The target is the flagellar protein FliJ from Agathobacter: MGKFKYSMQNILDIKIKLETQAKNEFSEANRAYLIEKEKLEELFKKRAVYEAALKEQLSGSLNISEINICKKNINSLKSAIRTQLMNVKKAEDMLEVKRVALNELMKERKTHEKLRDKKFEDFQKEEKDNESKEIDQLVSFTYNS

The starting antibody Fv, with VH and VL each numbered sequentially: VH: QVQLQESGPGLVKPSETLSLTCTVSGFSVTSYDIHWVRQAPGKGLEWLGVIFKYGVTDYNTPFTSRLTISVDTSKNQFSLKLSSVTAADTAVYYCARYSGTTLDHWGQGTLVTVSS VL: EIVLTQSPDFQSVTPKEKVTITCRASQSVSSSLHWYQQKPDQSPKLLIKHASYLQSGIPSRFSGSGSGTDFTLTINSLEAEDAATYYCQQGYDLPYTFGQGTKLEIK

Predicted complex (target, then binder):
């Protein structure tokens, strides 16, 4: 059996490398997104603590100093939450861009692999045809000699 | 099937409050951000503001003192109120869903005319 | 606020020709630039997201390119139904902003 050589192997190798890079970029974007989501969740937890403390003060003790502290903290968290929501949206945008890019490179690589598989099938058929011709030539030589 | 439908009065007098409703179906009102955009007749698109799925709002700078965006989860409705209107507020008003990191579904729009 | 400037404002085009519309941002928006089509008396329709990715259901004759500040929408082999106004929109920072629009008419 002769050696199969795929004329576009260099292109397929490049596509594989680009796909690997895109997988790494997607993984990095996903990690960044999860970090920003965790920061947002922490801000909501802090707000819930002060909201619960405010509810307790209003229902029972009526300590004006404590009520004012809770209101001040809730108000400052409002601005921080707005900013962090935008950070989460920006990270989500980047993650979607990387996801789409990865999907496109996966389609390209699969297309080139299917082309190589077809060329290999054609090569195998040609090898069988050549082997049959060699046998026919040997048989013809034997009868004529 | 995702749908958004704006509704409200077609005519509002100057100095009064414009009040609009965006009724949605095919998705949960607590799962997506809703943006409001308007378009004056013959003009381009102007972003007004957003209500995030967490209930937080953000408004375009010219509207921060006049605009209120809200949600009523029991009615699957979003609301827009714009106070102290003038003829400059005459426009087609749209609500749009933020999904897939873009404004992917828009309502048909409702025309509001500010006139005496 | 990020200002988007489209060019041209208006273009009259023969069917089956190639159309190019540009959008320039006053500062980098990375790849967070989207294109919409608006036909008369209709709401805007998303065509292209993140500079270059075709929205589901949009014909392949539409394409987009660019990043940073300079972006291009291309319509290969214009069809009669493509007569509309086209807007770019940045999704990088609030407030979101739109270009002034490019109106395409068919000769």
């Amino acid at each position: 059996m002769g050696k199969f050589k795929y004329s576009m192997q260099n292109i397929l190798d490049i596509k594989i490398k680009l796909e690997t890079q895109a997988k790494n970029e997607f993984s990095e974007a996903n990690r960044a997104y999860l970090i920003e989501k965790e920061k947002l969740e922490e801000l909501f937890k802090k707000r819930a603590v002060y909201e619960a403390a405010l509810k307790e003060q209003l229902s029972g003790s009526l300590n004006i100093s404590e009520i004012n502290i809770c209101k001040k903290n809730i108000n400052s968290l409002k601005s921080a939450i707005r900013t962090q929501l935008m950070n989460v949206k920006k990270a989500e945008d980047m993650l979607e861009v990387k996801r789409v890019a990865l999907n496109e490179l996966m389609k390209e690589r699969k297309t080139h692999e299917k082309l190589r598989d077809k060329k290999f099938e054609d090569f195998q058929k040609e090898e069988k045809d050549n082997e049959s011709k060699e046998i026919d030539q040997l048989v013809s030589f034997t009868y004529n000699s | 099937q995702v749908q958004l439908q704006e509704s409200g009065p077609g005519l509002v007098k100057p100095s009064e409050t414009l009040s609009l409703t965006c009724t949605v179906s095919g998705f949960s009102v607590t799962s997506y951000d809703i943006h409001w955009v308007r378009q004056a007749p013959g003009k381009g698109l102007e972003w007004l503001g957003v209500i995030f799925k967490y209930g937080v709002t953000d408004y375009n700078t010219p509207f921060t003192s006049r605009l209120t965006i809200s949600v009523d989860t029991s009615k699957n409705q979003f609301s827009l109120k714009l106070s102290s209107v003038t003829a400059a507020d005459t426009a087609v008003y749209y609500c749009a869903r933020y999904s897939g990191t873009t404004l992917d579904h828009w309502g048909q729009g409702t025309l509001v005319t500010v006139s005496s | 606020e990020i200002v988007l400037t489209q060019s041209p404002d208006f273009q009259s085009v023969t069917p089956k020709e190639k159309v190019t519309i540009t959008c320039r941002a006053s500062q980098s928006v990375s790849s967070s630039l989207h294109w919409y089509q608006q036909k008369p008396d209709q709401s805007p329709k998303l065509l292209i997201k993140h500079a270059s990715y075709l929205q589901s259901g949009i014909p392949s004759r539409f394409s987009g390119s660019g990043s940073g500040t300079d972006f291009t929408l291309t319509i290969n082999s214009l069809e009669a139904e493509d007569a509309a106004t086209y807007y770019c929109q940045q999704g990088y920072d609030l407030p979101y902003t739109f270009g002034q629009g490019t109106k395409l008419e068919i000769k």

All structures and binding effects here are computed predictions that await experimental confirmation.

Problem. VH Tyr54 rests against target Leu40, Phe44 and Leu85, VL Tyr53 meets target Val100, and VL Tyr92 grazes target Met86 and Lys90. What happens with VH Y54L plus VL Y53W and Y92V?

Solution. The mutant ranks worse than the starting design, which remains the incumbent, or best so far. It cannot be placed reliably on the target. Leucine may cover the hydrophobic patch less well than a ring, but no edit is isolated.

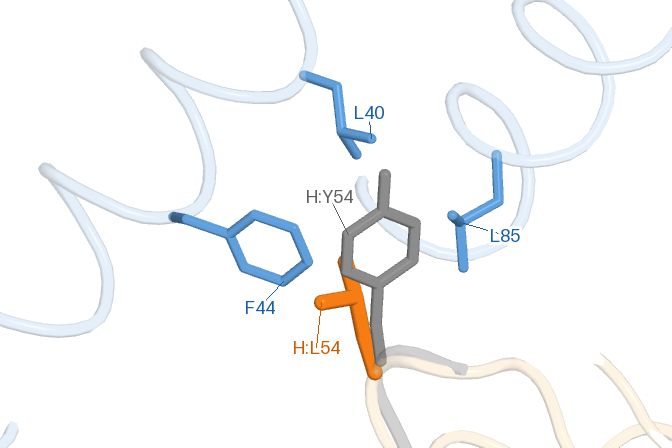
VH Y54L beside target Leu40, Phe44 and Leu85, with the old side chain gray, the new orange and target residues blue. The close-ups each come from a single predicted structure, whose polar contacts are dashed; the text counts only contacts that most of the models share.

Problem. VH Tyr98 lies against target Lys89 and hydrogen-bonds to Asp93, while VH Thr101 touches target Glu92, Asp93 and Glu96. How do VH Y98K and T101K fare?

Solution. Predicted binding is weaker, and the binding geometry is uncertain. Opposite charges look attractive, but long, flexible lysines may fit this acidic surface poorly.

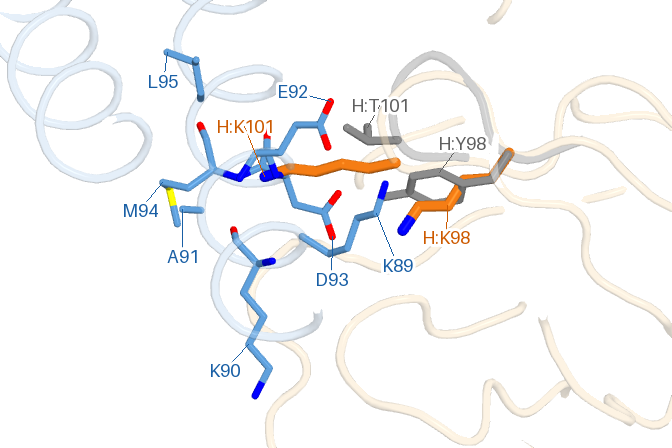
VH Y98K and T101K near target Lys89, Glu92 and Asp93.

Problem. VH Thr101 sits in CDR-H3 against those three acidic target residues. What does VH T101S do alone?

Solution. It ranks far better and becomes the incumbent. Serine hydrogen-bonds to target Asp93 and still touches Glu96, which VL His50 now also reaches. Shedding a methyl group probably lets the hydroxyl approach the carboxylate more favorably.

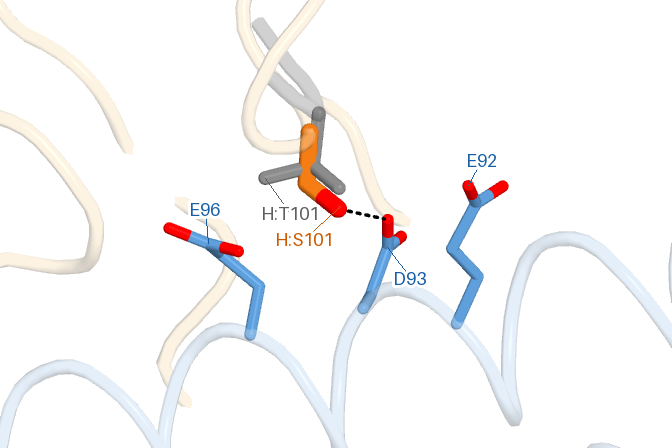
VH T101S with target Glu92, Asp93 and Glu96.

Problem. VH Tyr54 covers the hydrophobic patch, and VH Ser101 bonds to target Asp93. What follows from VH Y54W and S101H?

Solution. Predicted affinity decreases sharply, with no dependable model of the complex. Histidine may crowd a site suited to serine, though tryptophan could also contribute.

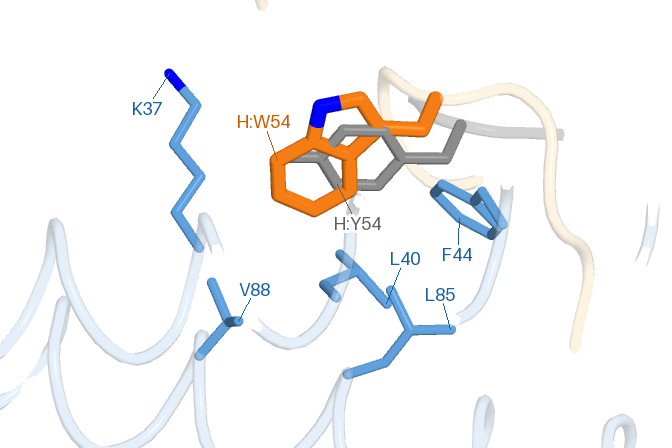
VH Y54W among target Leu40, Phe44 and Leu85.

Problem. VL Asp93 forms a salt bridge with target Lys90. What is the effect of VL D93Q?

Solution. The mutant ranks lower. Glutamine only brushes target Lys90, and a new contact between VL Tyr53 and target Glu104 apparently cannot repay the lost charge pair.

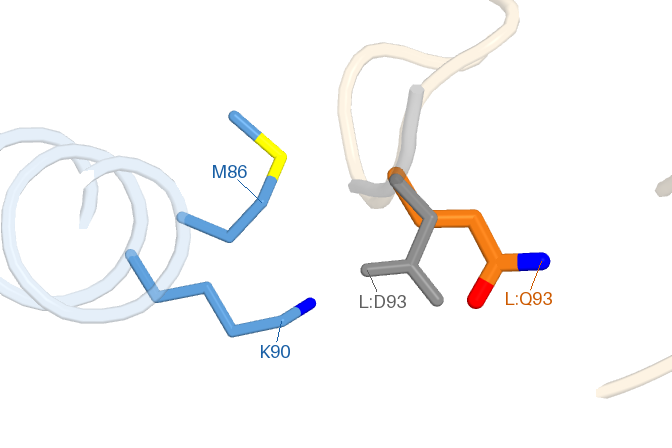
VL D93Q near target Met86 and Lys90.

Problem. VH Tyr98 engages target Lys89 and Asp93, and VL His50 lies against target Glu96 and Val97. How does VH Y98K with VL H50W compare?

Solution. It ranks far worse, and its contacts cannot be assigned. Losing tyrosine's hydrogen bond or adding tryptophan's bulk could be responsible.

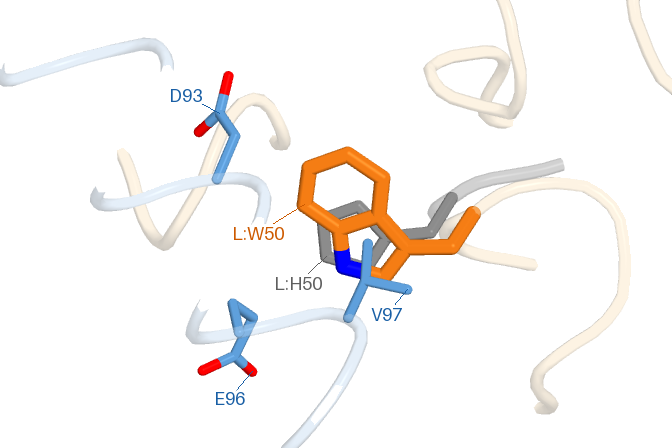
VL H50W beside target Asp93, Glu96 and Val97.

Problem. VH Gly100 skims target Glu96. What does adding a methyl group through VH G100A do?

Solution. The ranking is essentially unchanged, so glycine stays. Alanine settles against target Glu96, but a methyl beside a charged residue probably earns little.

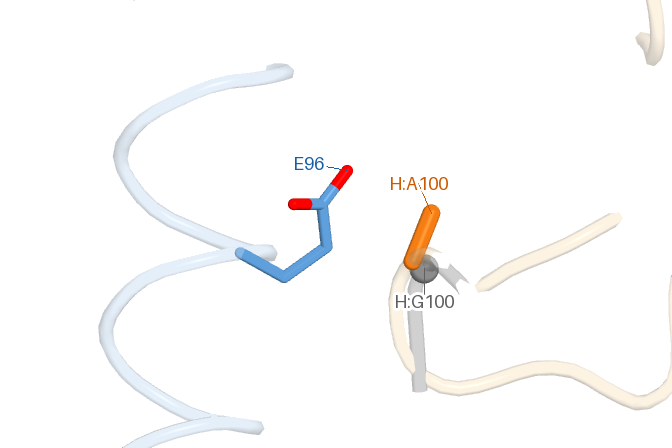
VH G100A next to target Glu96.

Problem. VH Lys53 and VL Ser30 lack steady target contacts, whereas VH Tyr98 meets target Lys89 and Asp93. What about VH K53Q and Y98E with VL S30R?

Solution. The predicted effect is strongly negative, and no clear binding mode emerges. Target Asp93 may repel the new glutamate, although the other edits cloud the attribution.

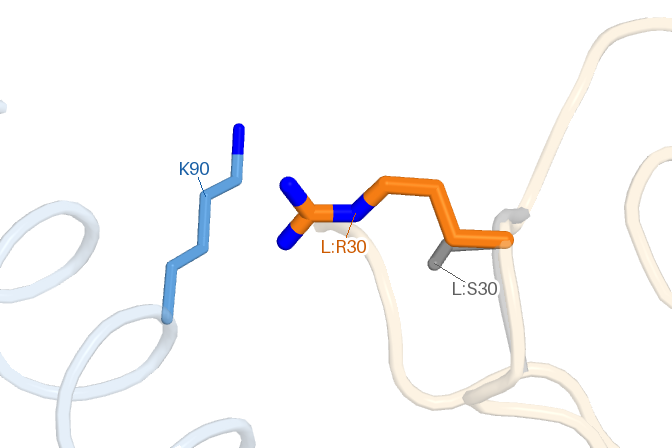
VL S30R with target Lys90.

Problem. VH Asp58 now only grazes target Arg82, while VH Tyr98 and Ser101 both bond to target Asp93. Where do VH D58F, Y98D and S101T lead?

Solution. This mutant ranks much lower, without a trustworthy placement. It undoes the helpful serine edit, and the new aspartate probably faces repulsion from the target's acids.

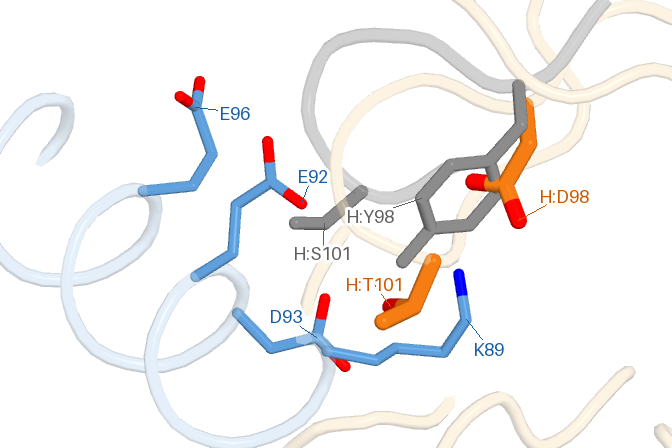
VH S101T and Y98D near target Lys89, Glu92, Asp93 and Glu96.

Problem. Take that light contact between VH Asp58 and target Arg82 by itself. What does VH D58S change?

Solution. Predicted binding is much weaker, and the complex is unresolved. So slight a contact does not explain the loss, though longer-range attraction to the arginine may matter.

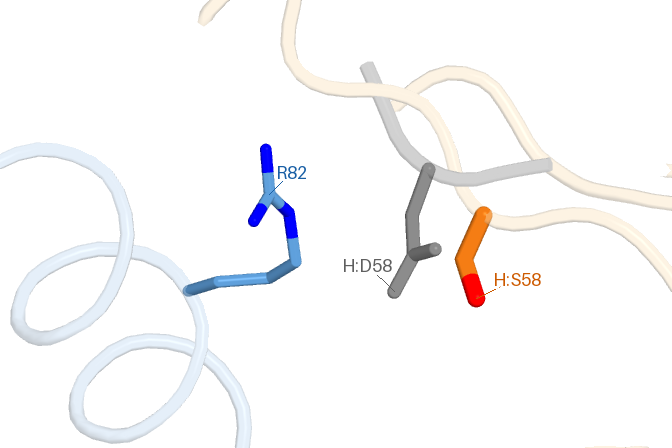
VH D58S beside target Arg82.

Problem. VH Phe52 leans on target Leu85, while VH Asp58 and Gly100 brush target Arg82 and Glu96, respectively. How do VH F52K, D58Q and G100S perform?

Solution. Together they rank far worse and yield no reliable geometry. Plausible costs include a charge placed against leucine and an acid removed near arginine.

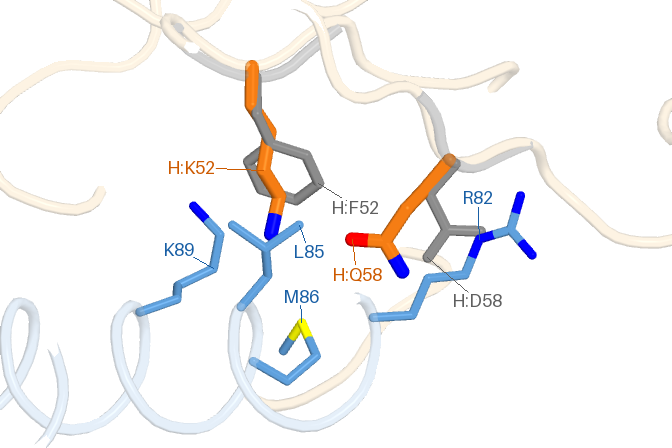
VH F52K and D58Q with target Arg82, Leu85, Met86 and Lys89.

Problem. VH Val56 touches target Phe44 and Leu85, VH Asp58 skims target Arg82, and VL Leu94 meets target Met86. What comes of VH V56I and D58E with VL L94F?

Solution. Predicted affinity increases, making this the incumbent. Isoleucine keeps valine's partners, glutamate forms a salt bridge with target Arg82, and phenylalanine reaches target Met86 and Lys89. VL Tyr53 gains target Glu104, while VL His50 loses target Glu96. Glutamate's extra reach is a plausible contributor, but the edits are not separated.

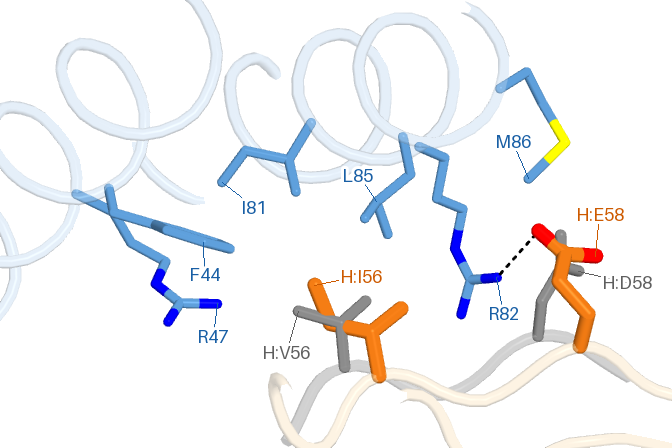
VH V56I and D58E near target Phe44, Arg82 and Leu85.

Problem. VL Phe94 contacts target Met86 and Lys89, and VL Tyr96 touches and hydrogen-bonds to that lysine. What results from VL F94L and Y96W?

Solution. The mutant ranks higher, and both edits carry forward. Leucine retains target Met86, while tryptophan makes no steady target contact. Target Lys89 loses its bond to the VL Gly91 backbone but gains a salt bridge with VH Asp33 and contact with VH Phe52. VH Tyr98 shifts its hydrogen bond from target Asp93 to Glu92. The benefit may therefore be indirect, through rearrangement around the lysine.

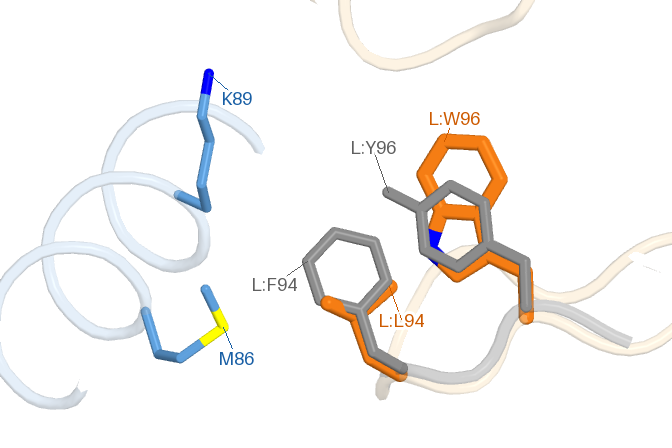
VL F94L and Y96W with target Met86 and Lys89.

Problem. VH Tyr54 covers the hydrophobic patch, and the VH Thr57 backbone bonds to target Arg82. VL His50 now bonds to target Asp93 and touches Glu96 and Val97. What do VH Y54F and T57Q with VL H50M bring?

Solution. Predicted affinity decreases greatly, leaving the new contacts unknown. Methionine cannot replace histidine's hydrogen bond, though either VH edit may also cost something.

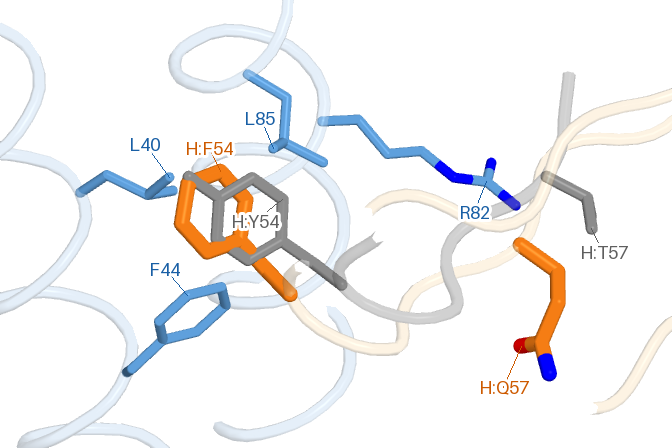
VH Y54F and T57Q near target Leu40, Phe44, Arg82 and Leu85.

Problem. VH Gly100 still just reaches target Glu96. How does the more rigid VH G100P compare?

Solution. It ranks about the same, and the incumbent stands. Proline contacts target Glu92 and Glu96, and VH Tyr98 presses against target Glu92, but VH Ser101 loses target Glu96. These changes may cancel.

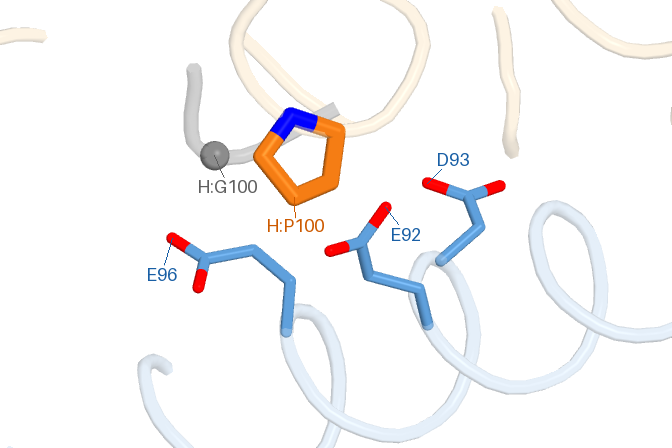
VH G100P beside target Glu92, Asp93 and Glu96.

Problem. VH Lys53 has no steady target partner, VH Tyr98 bonds to target Glu92, and VH Gly100 grazes target Glu96. What happens with VH K53E, Y98R and G100D?

Solution. The mutant ranks far lower, with no convincing bound arrangement. Losing tyrosine and setting aspartate beside the target's acids are both possible causes.

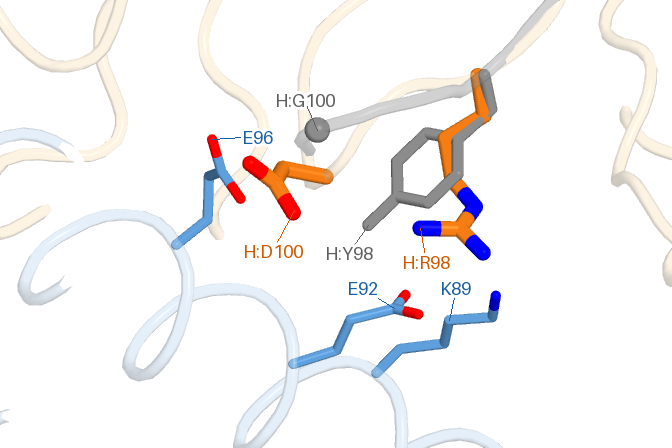
VH Y98R and G100D with target Lys89, Glu92 and Glu96.

The best design overall carries VH V56I, D58E and T101S with VL Y96W. It ranks far better than the start, and its interface is predicted with moderate confidence.

Its sequence: VH: QVQLQESGPGLVKPSETLSLTCTVSGFSVTSYDIHWVRQAPGKGLEWLGVIFKYGITEYNTPFTSRLTISVDTSKNQFSLKLSSVTAADTAVYYCARYSGSTLDHWGQGTLVTVSS VL: EIVLTQSPDFQSVTPKEKVTITCRASQSVSSSLHWYQQKPDQSPKLLIKHASYLQSGIPSRFSGSGSGTDFTLTINSLEAEDAATYYCQQGYDLPWTFGQGTKLEIK

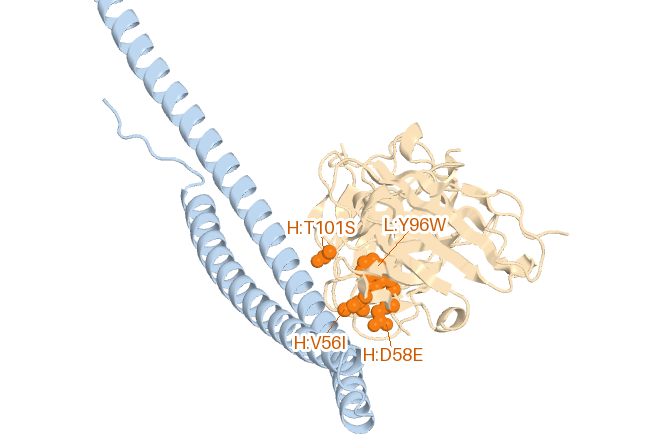
The final complex, with the target pale blue, the binder pale orange and side chains that differ from the start as orange spheres.

What, then, does this helical surface want? Over target Leu40, Phe44, Leu85 and Met86, the predictions favor aromatic and aliphatic side chains: VH Phe52, Tyr54 and Ile56, and VL Leu94. Farther along, VL Tyr53 covers target Val100, Ala101 and Glu104. They also favor acids opposite the basic residues, pairing VH Glu58 with target Arg82, VH Asp33 with target Lys89, and VL Asp93 with target Lys90.

At target Glu92, Asp93 and Glu96, the models favor hydrogen-bond donors, most clearly the small VH Ser101, alongside VH Tyr98 and VL Ser32 and His50, with VL Lys49 adding a salt bridge. VH position 100 tolerates alanine or proline without gain. The predictions argue against neutralizing VH position 58 or VL position 93. Charges at VH position 98 and large residues at VH position 101 also look best avoided, although that evidence comes only from combined edits.